Our target is a PqqD family protein from Acidobacteriaceae, possibly just one domain of it: MGRPAPQLRSIVDQDGAVVLNSARNQITSLDAMGGYIWRRLELGMAREEIVHHLVEQTGEDVATVERDINEFFLDLASRSLLTDVPTTLRPQEGR

Our starting binder is an antibody Fv: VH: QVQLVQSGAEVKKPGSSVKVSCKASGYTLTSILIHWVRQAPGQGLEWMGWIYFGTGYTQYNEKFKGRVTITADKSTSTAYMELSSLRSEDTAVYYCARSQKQEIYWGQGTTVTVSS VL: DIQMTQSPSSLSASVGDRVTITCKASQNIFNDLAWYQQKPGKAPKSLISSASNLQSGVPSRFSGSGSGTDFTLTISSLQPEDFATYFCQQTEIDPYTFGQGTKVEIK

Predicted complex (target, then binder):
Amino acid sequence: MGRPAPQLRSIVDQDGAVVLNSARNQITSLDAMGGYIWRRLELGMAREEIVHHLVEQTGEDVATVERDINEFFLDLASRSLLTDVPTTLRPQEGR
Amino acid sequence: QVQLVQSGAEVKKPGSSVKVSCKASGYTLTSILIHWVRQAPGQGLEWMGWIYFGTGYTQYNEKFKGRVTITADKSTSTAYMELSSLRSEDTAVYYCARSQKQEIYWGQGTTVTVSS
Amino acid sequence: DIQMTQSPSSLSASVGDRVTITCKASQNIFNDLAWYQQKPGKAPKSLISSASNLQSGVPSRFSGSGSGTDFTLTISSLQPEDFATYFCQQTEIDPYTFGQGTKVEIK
Repeated sequence: MGRPAPQLRSIVDQDGAVVLNSARNQITSLDAMGGYIWRRLELGMAREEIVHHLVEQTGEDVATVERDINEFFLDLASRSLLTDVPTTLRPQEGR
Repeated sequence: QVQLVQSGAEVKKPGSSVKVSCKASGYTLTSILIHWVRQAPGQGLEWMGWIYFGTGYTQYNEKFKGRVTITADKSTSTAYMELSSLRSEDTAVYYCARSQKQEIYWGQGTTVTVSS
Repeated sequence: DIQMTQSPSSLSASVGDRVTITCKASQNIFNDLAWYQQKPGKAPKSLISSASNLQSGVPSRFSGSGSGTDFTLTISSLQPEDFATYFCQQTEIDPYTFGQGTKVEIK
């Protein structure tokens, strides 16, 4: 669920990513955490598994990680970098 | 302090199943992952799968697809690994391991012997 | 699956020696590499995560380095309690595969 848009090119390392969408003449830079998530999206990893990697990496609780991933996926979709993002990923209001 | 206590050693016949338990101390089990790893005698370590207690979500090594089931009981803070259709090459020590912020805590291991 | 190959398979060393163990991944795993120590009849003990992050309570004589496909565990001055088998594990993508192990024996 949630997939990189077709025909993107990227350069990824442990410090982040640069994603090129030549069809839209667009360059997006991702920080270290964004790159961490992006490379797993490119591998086709399921959202729940990515959540698992982030929980292990950060020590944050699952609810916080899921909220942060949801916001990140919506941002990627708004930049035409991610497709198939369900509308049910909207963050809950309040905290 | 995190402690993982596993069930005792088992001797099984080929074709049967084994269910190993892993009881965690502490209240945070619902927000952690439990991995299952095995080690055949004189061999290296092999990742079998993991479970998120909070959601019950599991991921399995494809090598064991159809034979392994990982479950959790939140009320007892216990994870389980069941391996079915046992073969002699399943003879191993089975470990559970809790991962939190890349620090890992291992159970003591459960020896499973599969013999005719 | 990502294959993890350790070198050497075994080595003999004396107390005080500098020991280096390498681990090679079959594809880029960035820095998603862990090191473990295991003594006979015991569960593994975590030493290092993310290639270079020392786990709490692990002596500073242990260090890890590397990224991409080539990684190294170093013991700067071997102690009697360090005679054990060492494993690497990639943590980039499932299945989270281990190296075959490197046995460090007393000379």

Binder residues carry H: or L: for the heavy or light chain, numbered sequentially along each, and residues without a prefix belong to the target. The site is mostly helical, with R39, R40 and L43 in one stretch and E49, H52, H53 and E56 in the next. The light chain covers the first stretch and reaches V12 to Q14, while both chains meet the second. Every structure and outcome here is computed rather than measured, with changes in binding reflecting how a structure prediction model rates each variant's interface.

## Step 1: H:K101

We begin in CDR-H3 with H:K101→E. The lysine lies against T58 and G59 and makes a backbone-to-backbone hydrogen bond with E56. The calculation disfavors the substitution, so we keep the starting design. Glutamate finds no lasting contact, and H:Q102 loses its hydrogen bond to Q57. An acid may be unwelcome so near E56.

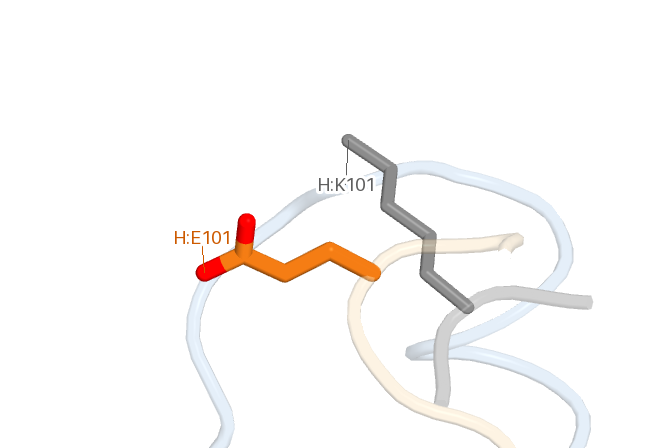
H:K101→E, with the old binder laid onto the new pose and no target residue near enough to draw; close-ups show old side chains in gray, new ones in orange and target residues in blue. Here and below, any dashes link polar atoms that lie close in one sampled model; the discussion ignores those that don't recur across predictions.

## Step 2: L:E92

Next comes L:E92→I in CDR-L3, where glutamate forms salt bridges with R39 and R40 and a backbone hydrogen bond to R40. This is favored by the calculation and becomes the running best. Isoleucine packs against both arginines and L43, while L:N31 gains a hydrogen bond to R39 and L:T91 a backbone one to R40. An arginine has a long hydrocarbon stem, and covering those stems and the leucine seems worth more here than pairing charges.

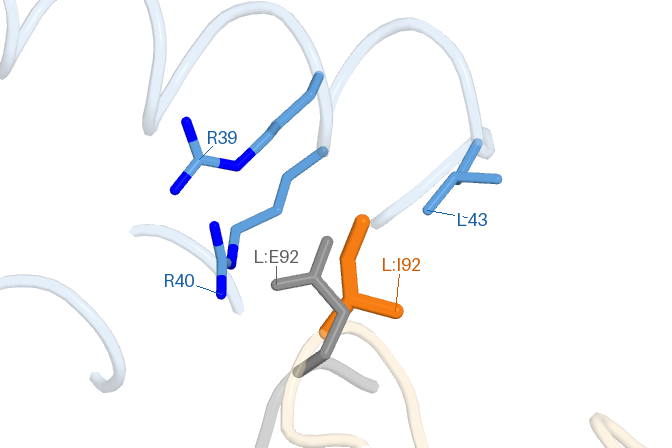
L:E92→I beside R39, R40 and L43.

## Step 3: H:T55, L:I93 and L:Y96

Now take H:T55→V + L:I93→V + L:Y96→F. The threonine hydrogen-bonds to H52 and touches V62, the isoleucine rests on L43 and M45, and the tyrosine hydrogen-bonds to E49 and H53. The set is strongly disfavored, and we drop it. The model cannot place this binder with confidence. Removing two hydrogen-bonding hydroxyls could be responsible, but we cannot single out one substitution.

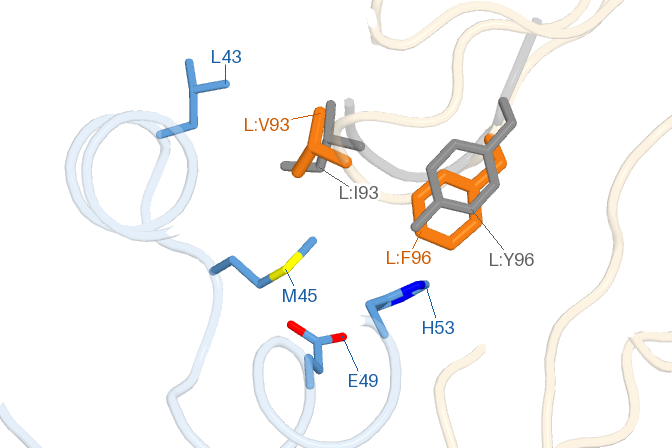
L:Y96→F and L:I93→V, with L43, M45, E49 and H53.

## Step 4: L:N31

In CDR-L1, L:N31→R replaces an asparagine that touches Q14 and hydrogen-bonds to R39. The calculation is indifferent, and the asparagine stays. Arginine keeps the Q14 contact without the R39 bond. A new hydrogen bond from H:Q59 to E49 may compensate.

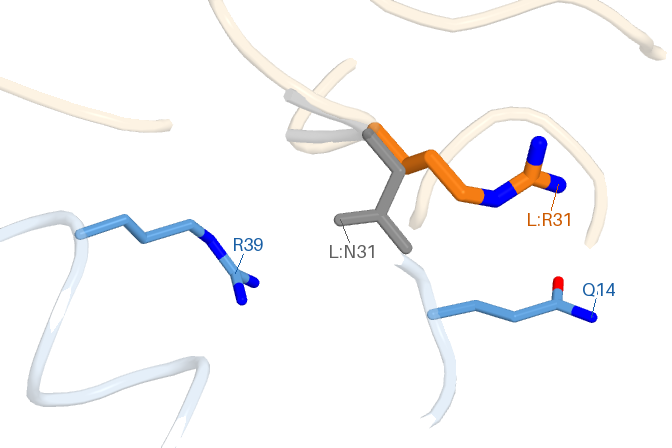
L:N31→R near Q14 and R39.

## Step 5: H:Q102

With H:Q102→T we shorten a side chain that leans on Q57. Threonine is neither favored nor disfavored, so the running best stands. It makes no stable contact, which suggests that touching Q57 from here contributes little.

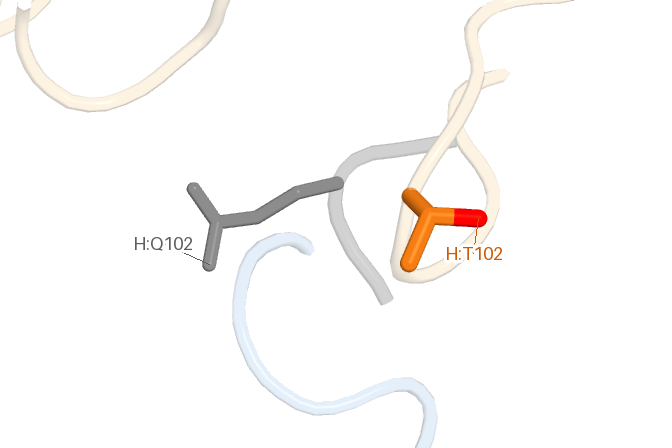
H:Q102→T, with the old binder overlaid on the new pose and no target residue close enough to show.

## Step 6: H:H35, L:F30 and L:Y96

Consider H:H35→I + L:F30→T + L:Y96→W. The histidine now only grazes E56, the phenylalanine sits on V12 and R39, and the tyrosine bonds to E49 and H53. Together they leave the prediction about level and are not kept. H:I35 has no persistent partner, L:T30 touches V12, D13 and R39, and L:W96 lies on H53 without the hydrogen bonds. CDR-H3 gains backbone bonds to E56 as the light chain loses polar links to R39 and R40, so the changes may cancel.

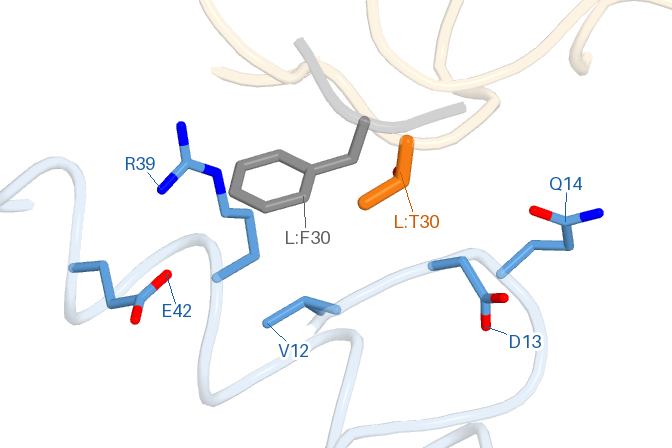
L:F30→T among V12, D13, Q14, R39 and E42.

## Step 7: L:T91

L:T91→Y changes a residue that holds R40 through a backbone hydrogen bond. The calculation disfavors it heavily, and threonine remains. That bond survives, although L:N31 loses its bond to R39. These contacts hardly explain so large a drop; perhaps the ring crowds the neighboring loops.

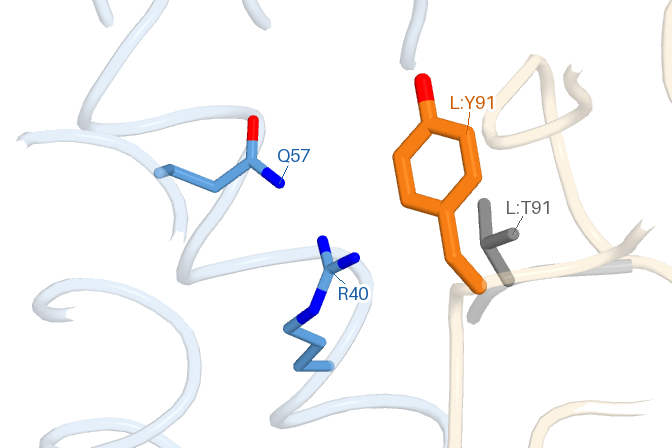
L:T91→Y with R40 and Q57.

## Step 8: H:T55

Here H:T55→A, in CDR-H2, removes the side chain that bonds to H52 and touches V62. Alanine is disfavored and set aside. It holds on to neither partner, and since it is the only substitution, we can infer that at least one of those contacts matters.

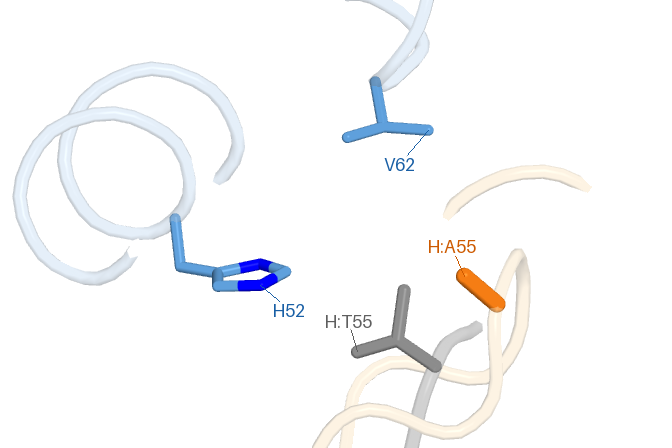
H:T55→A near H52 and V62.

## Step 9: L:I92

What about L:I92→R, where isoleucine covers R39, R40 and L43? The calculation comes down hard against it, so isoleucine stays. No reliable pose emerges. A positive charge facing two arginines is the likely trouble.

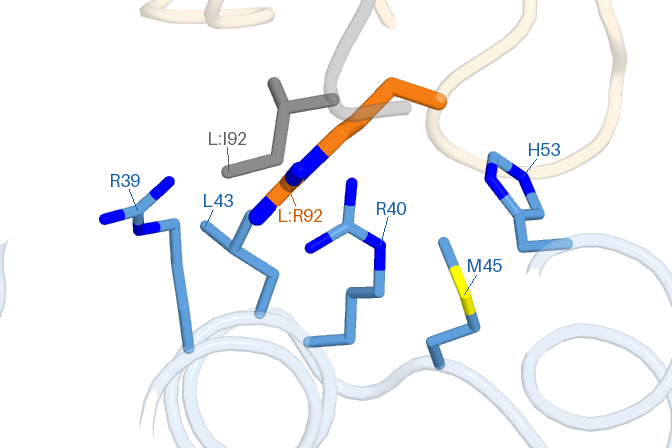
L:I92→R with R39, R40, L43, M45 and H53.

## Step 10: H:W50, L:I93 and L:D94

We turn to H:W50→Q + L:I93→L + L:D94→Y. The tryptophan lies against H52 and H53, the isoleucine against L43 and M45, and the aspartate sits near the like charge of E49. The combination is disfavored and goes no further. L:Y94 packs against E49 and bonds to H53, but H:Q50 loses steady contact and L:L93 only brushes L43. Lost packing plausibly outweighs the gains, though the substitutions cannot be judged separately.

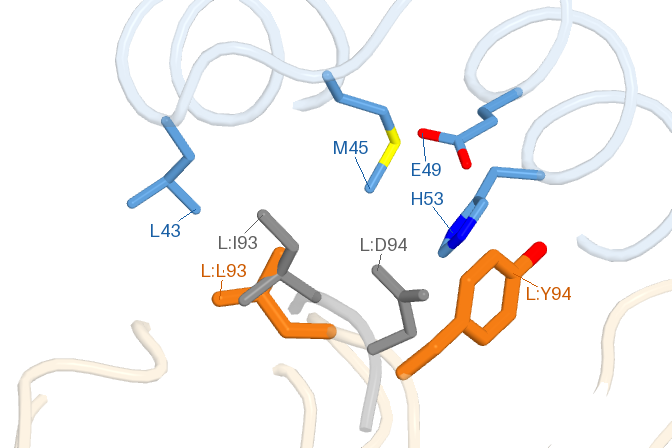
L:D94→Y and L:I93→L beside L43, M45, E49 and H53.

## Step 11: L:Y96

L:Y96→R replaces the tyrosine that rests on H53 and hydrogen-bonds to it and E49. The calculation favors arginine, which joins L:I92 in the running best. It retains a hydrogen bond to H53 and forms a salt bridge with E56. Nearby, H:W50 gains contact with E56 and L:D94 bonds to H53. A long, positive hydrogen-bond donor appears well matched to this acidic stretch.

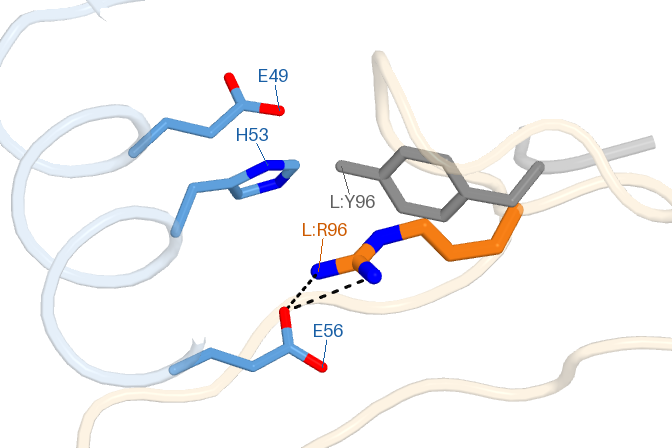
L:Y96→R with E49, H53 and E56.

## Step 12: L:F30

L:F30→Y adds a hydroxyl to the ring resting on V12 and R39. The calculation shows no real preference, so we keep phenylalanine. Tyrosine preserves both contacts, reaches L43 and hydrogen-bonds to E42. That bond may merely replace one to water.

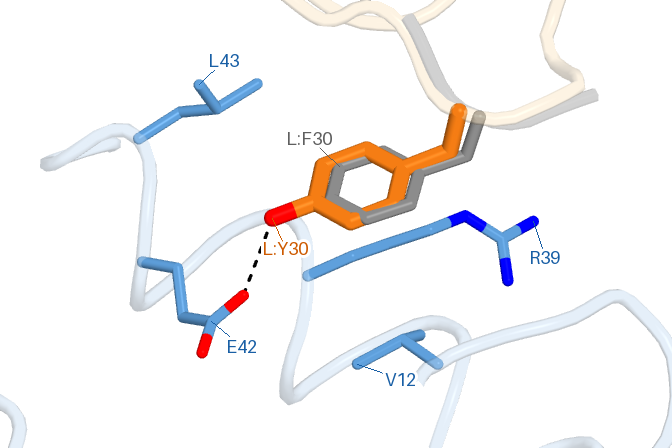
L:F30→Y among V12, R39, E42 and L43.

## Step 13: L:D32

L:D32→W takes away the aspartate that forms salt bridges with R39 and R40. This is sharply disfavored, and the aspartate stays. Tryptophan packs against Y36, R40 and Q57, but H:W50 loses H53 and E56, and H:T55 its bond to H52. The arginines probably need this countercharge, and the added bulk may also shift the binder.

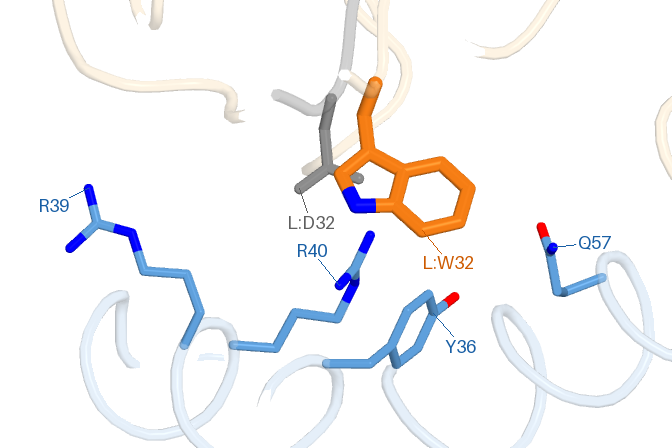
L:D32→W with Y36, R39, R40 and Q57.

## Step 14: H:L33

In CDR-H1, H:L33→R puts a charge where leucine rests against E56. The calculation disfavors it by a wide margin, leaving the running best unchanged. Arginine does form a salt bridge with E56, touch H52 and H53, and bond to the H52 backbone. However, H:W50 loses H53 and E56, and H:T55 loses V62. With L:R96 already at E56, a second arginine may simply crowd the site.

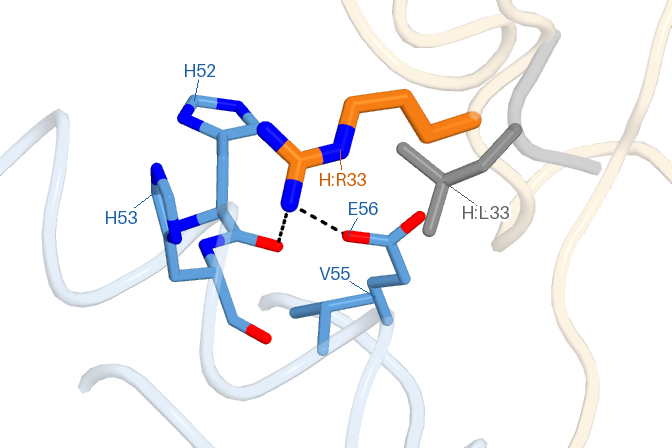
H:L33→R beside H52, H53, V55 and E56.

## Step 15: H:T55, L:S52 and L:T91

Now try H:T55→V + L:S52→K + L:T91→E. The heavy-chain threonine engages H52 and V62, the serine grazes Q14, and the light-chain threonine bonds to R40 through its backbone. The trio is disfavored, and we discard it. L:E91 keeps that bond, but H:V55 and L:K52 find no regular partners, and H:W50 and H:Y52 lose packing. The missing hydroxyl at H:55 is one suspect, consistent with the alanine result.

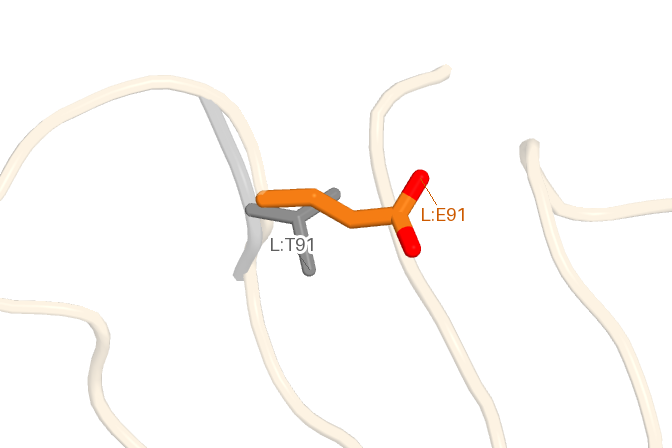
L:T91→E, with no target residue near enough to draw.

## Step 16: H:T55, L:Q27 and L:N31

Take H:T55→S + L:Q27→M + L:N31→H. The threonine again engages H52 and V62, the glutamine skims L43, and the asparagine now touches and hydrogen-bonds to Q14. This set is favored by the calculation, and we carry it forward. H:S55 keeps the H52 bond without touching V62, and L:M27 still only skims L43. L:H31 packs against D13, Q14 and R39 and hydrogen-bonds to R39, while L:F30 gains L43 and L:S52 bonds to Q14. Fuller contact around CDR-L1 may explain the gain, but the credit belongs to the set.

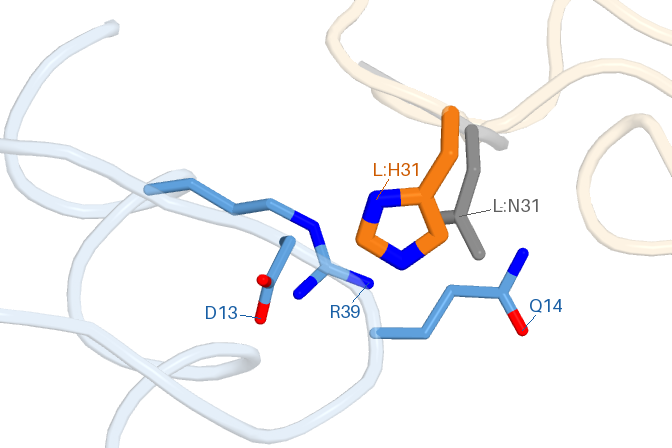
L:N31→H with D13, Q14 and R39.

## What this target wants

The best design overall carries H:T55→S + L:Q27→M + L:N31→H + L:E92→I + L:Y96→R. The calculation favors it strongly over the start and models its interface with confidence.

Its sequence is: VH: QVQLVQSGAEVKKPGSSVKVSCKASGYTLTSILIHWVRQAPGQGLEWMGWIYFGSGYTQYNEKFKGRVTITADKSTSTAYMELSSLRSEDTAVYYCARSQKQEIYWGQGTTVTVSS VL: DIQMTQSPSSLSASVGDRVTITCKASMNIFHDLAWYQQKPGKAPKSLISSASNLQSGVPSRFSGSGSGTDFTLTISSLQPEDFATYFCQQTIIDPRTFGQGTKVEIK

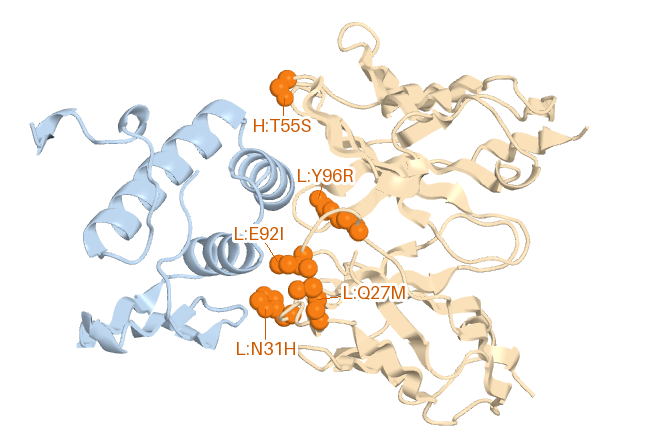
The whole final complex, with the target in pale blue, the binder in pale orange and side chains that differ from the start as orange spheres.

At R39 and R40, the predictions favor dividing the work: an acid at L:32 pairs with the charges, while a branched hydrophobic side chain at L:92 covers the stems and L43. Along the H52 to E56 stretch, they favor arginine at L:96, leucine at H:33 and a small hydroxyl-bearing residue at H:55, and they prefer lysine to glutamate at H:101. The rings of H:W50 and H:Y52 pack there too, and L:H31 spans D13, Q14 and R39, though none of these is shown to help on its own. L:30 and H:102 look more forgiving.

The predictions argue against arginine at L:92 or H:33, large rings at L:32 or L:91, and losing the hydroxyl at H:55. Even a new salt bridge can accompany weaker predicted binding when neighboring residues lose their packing.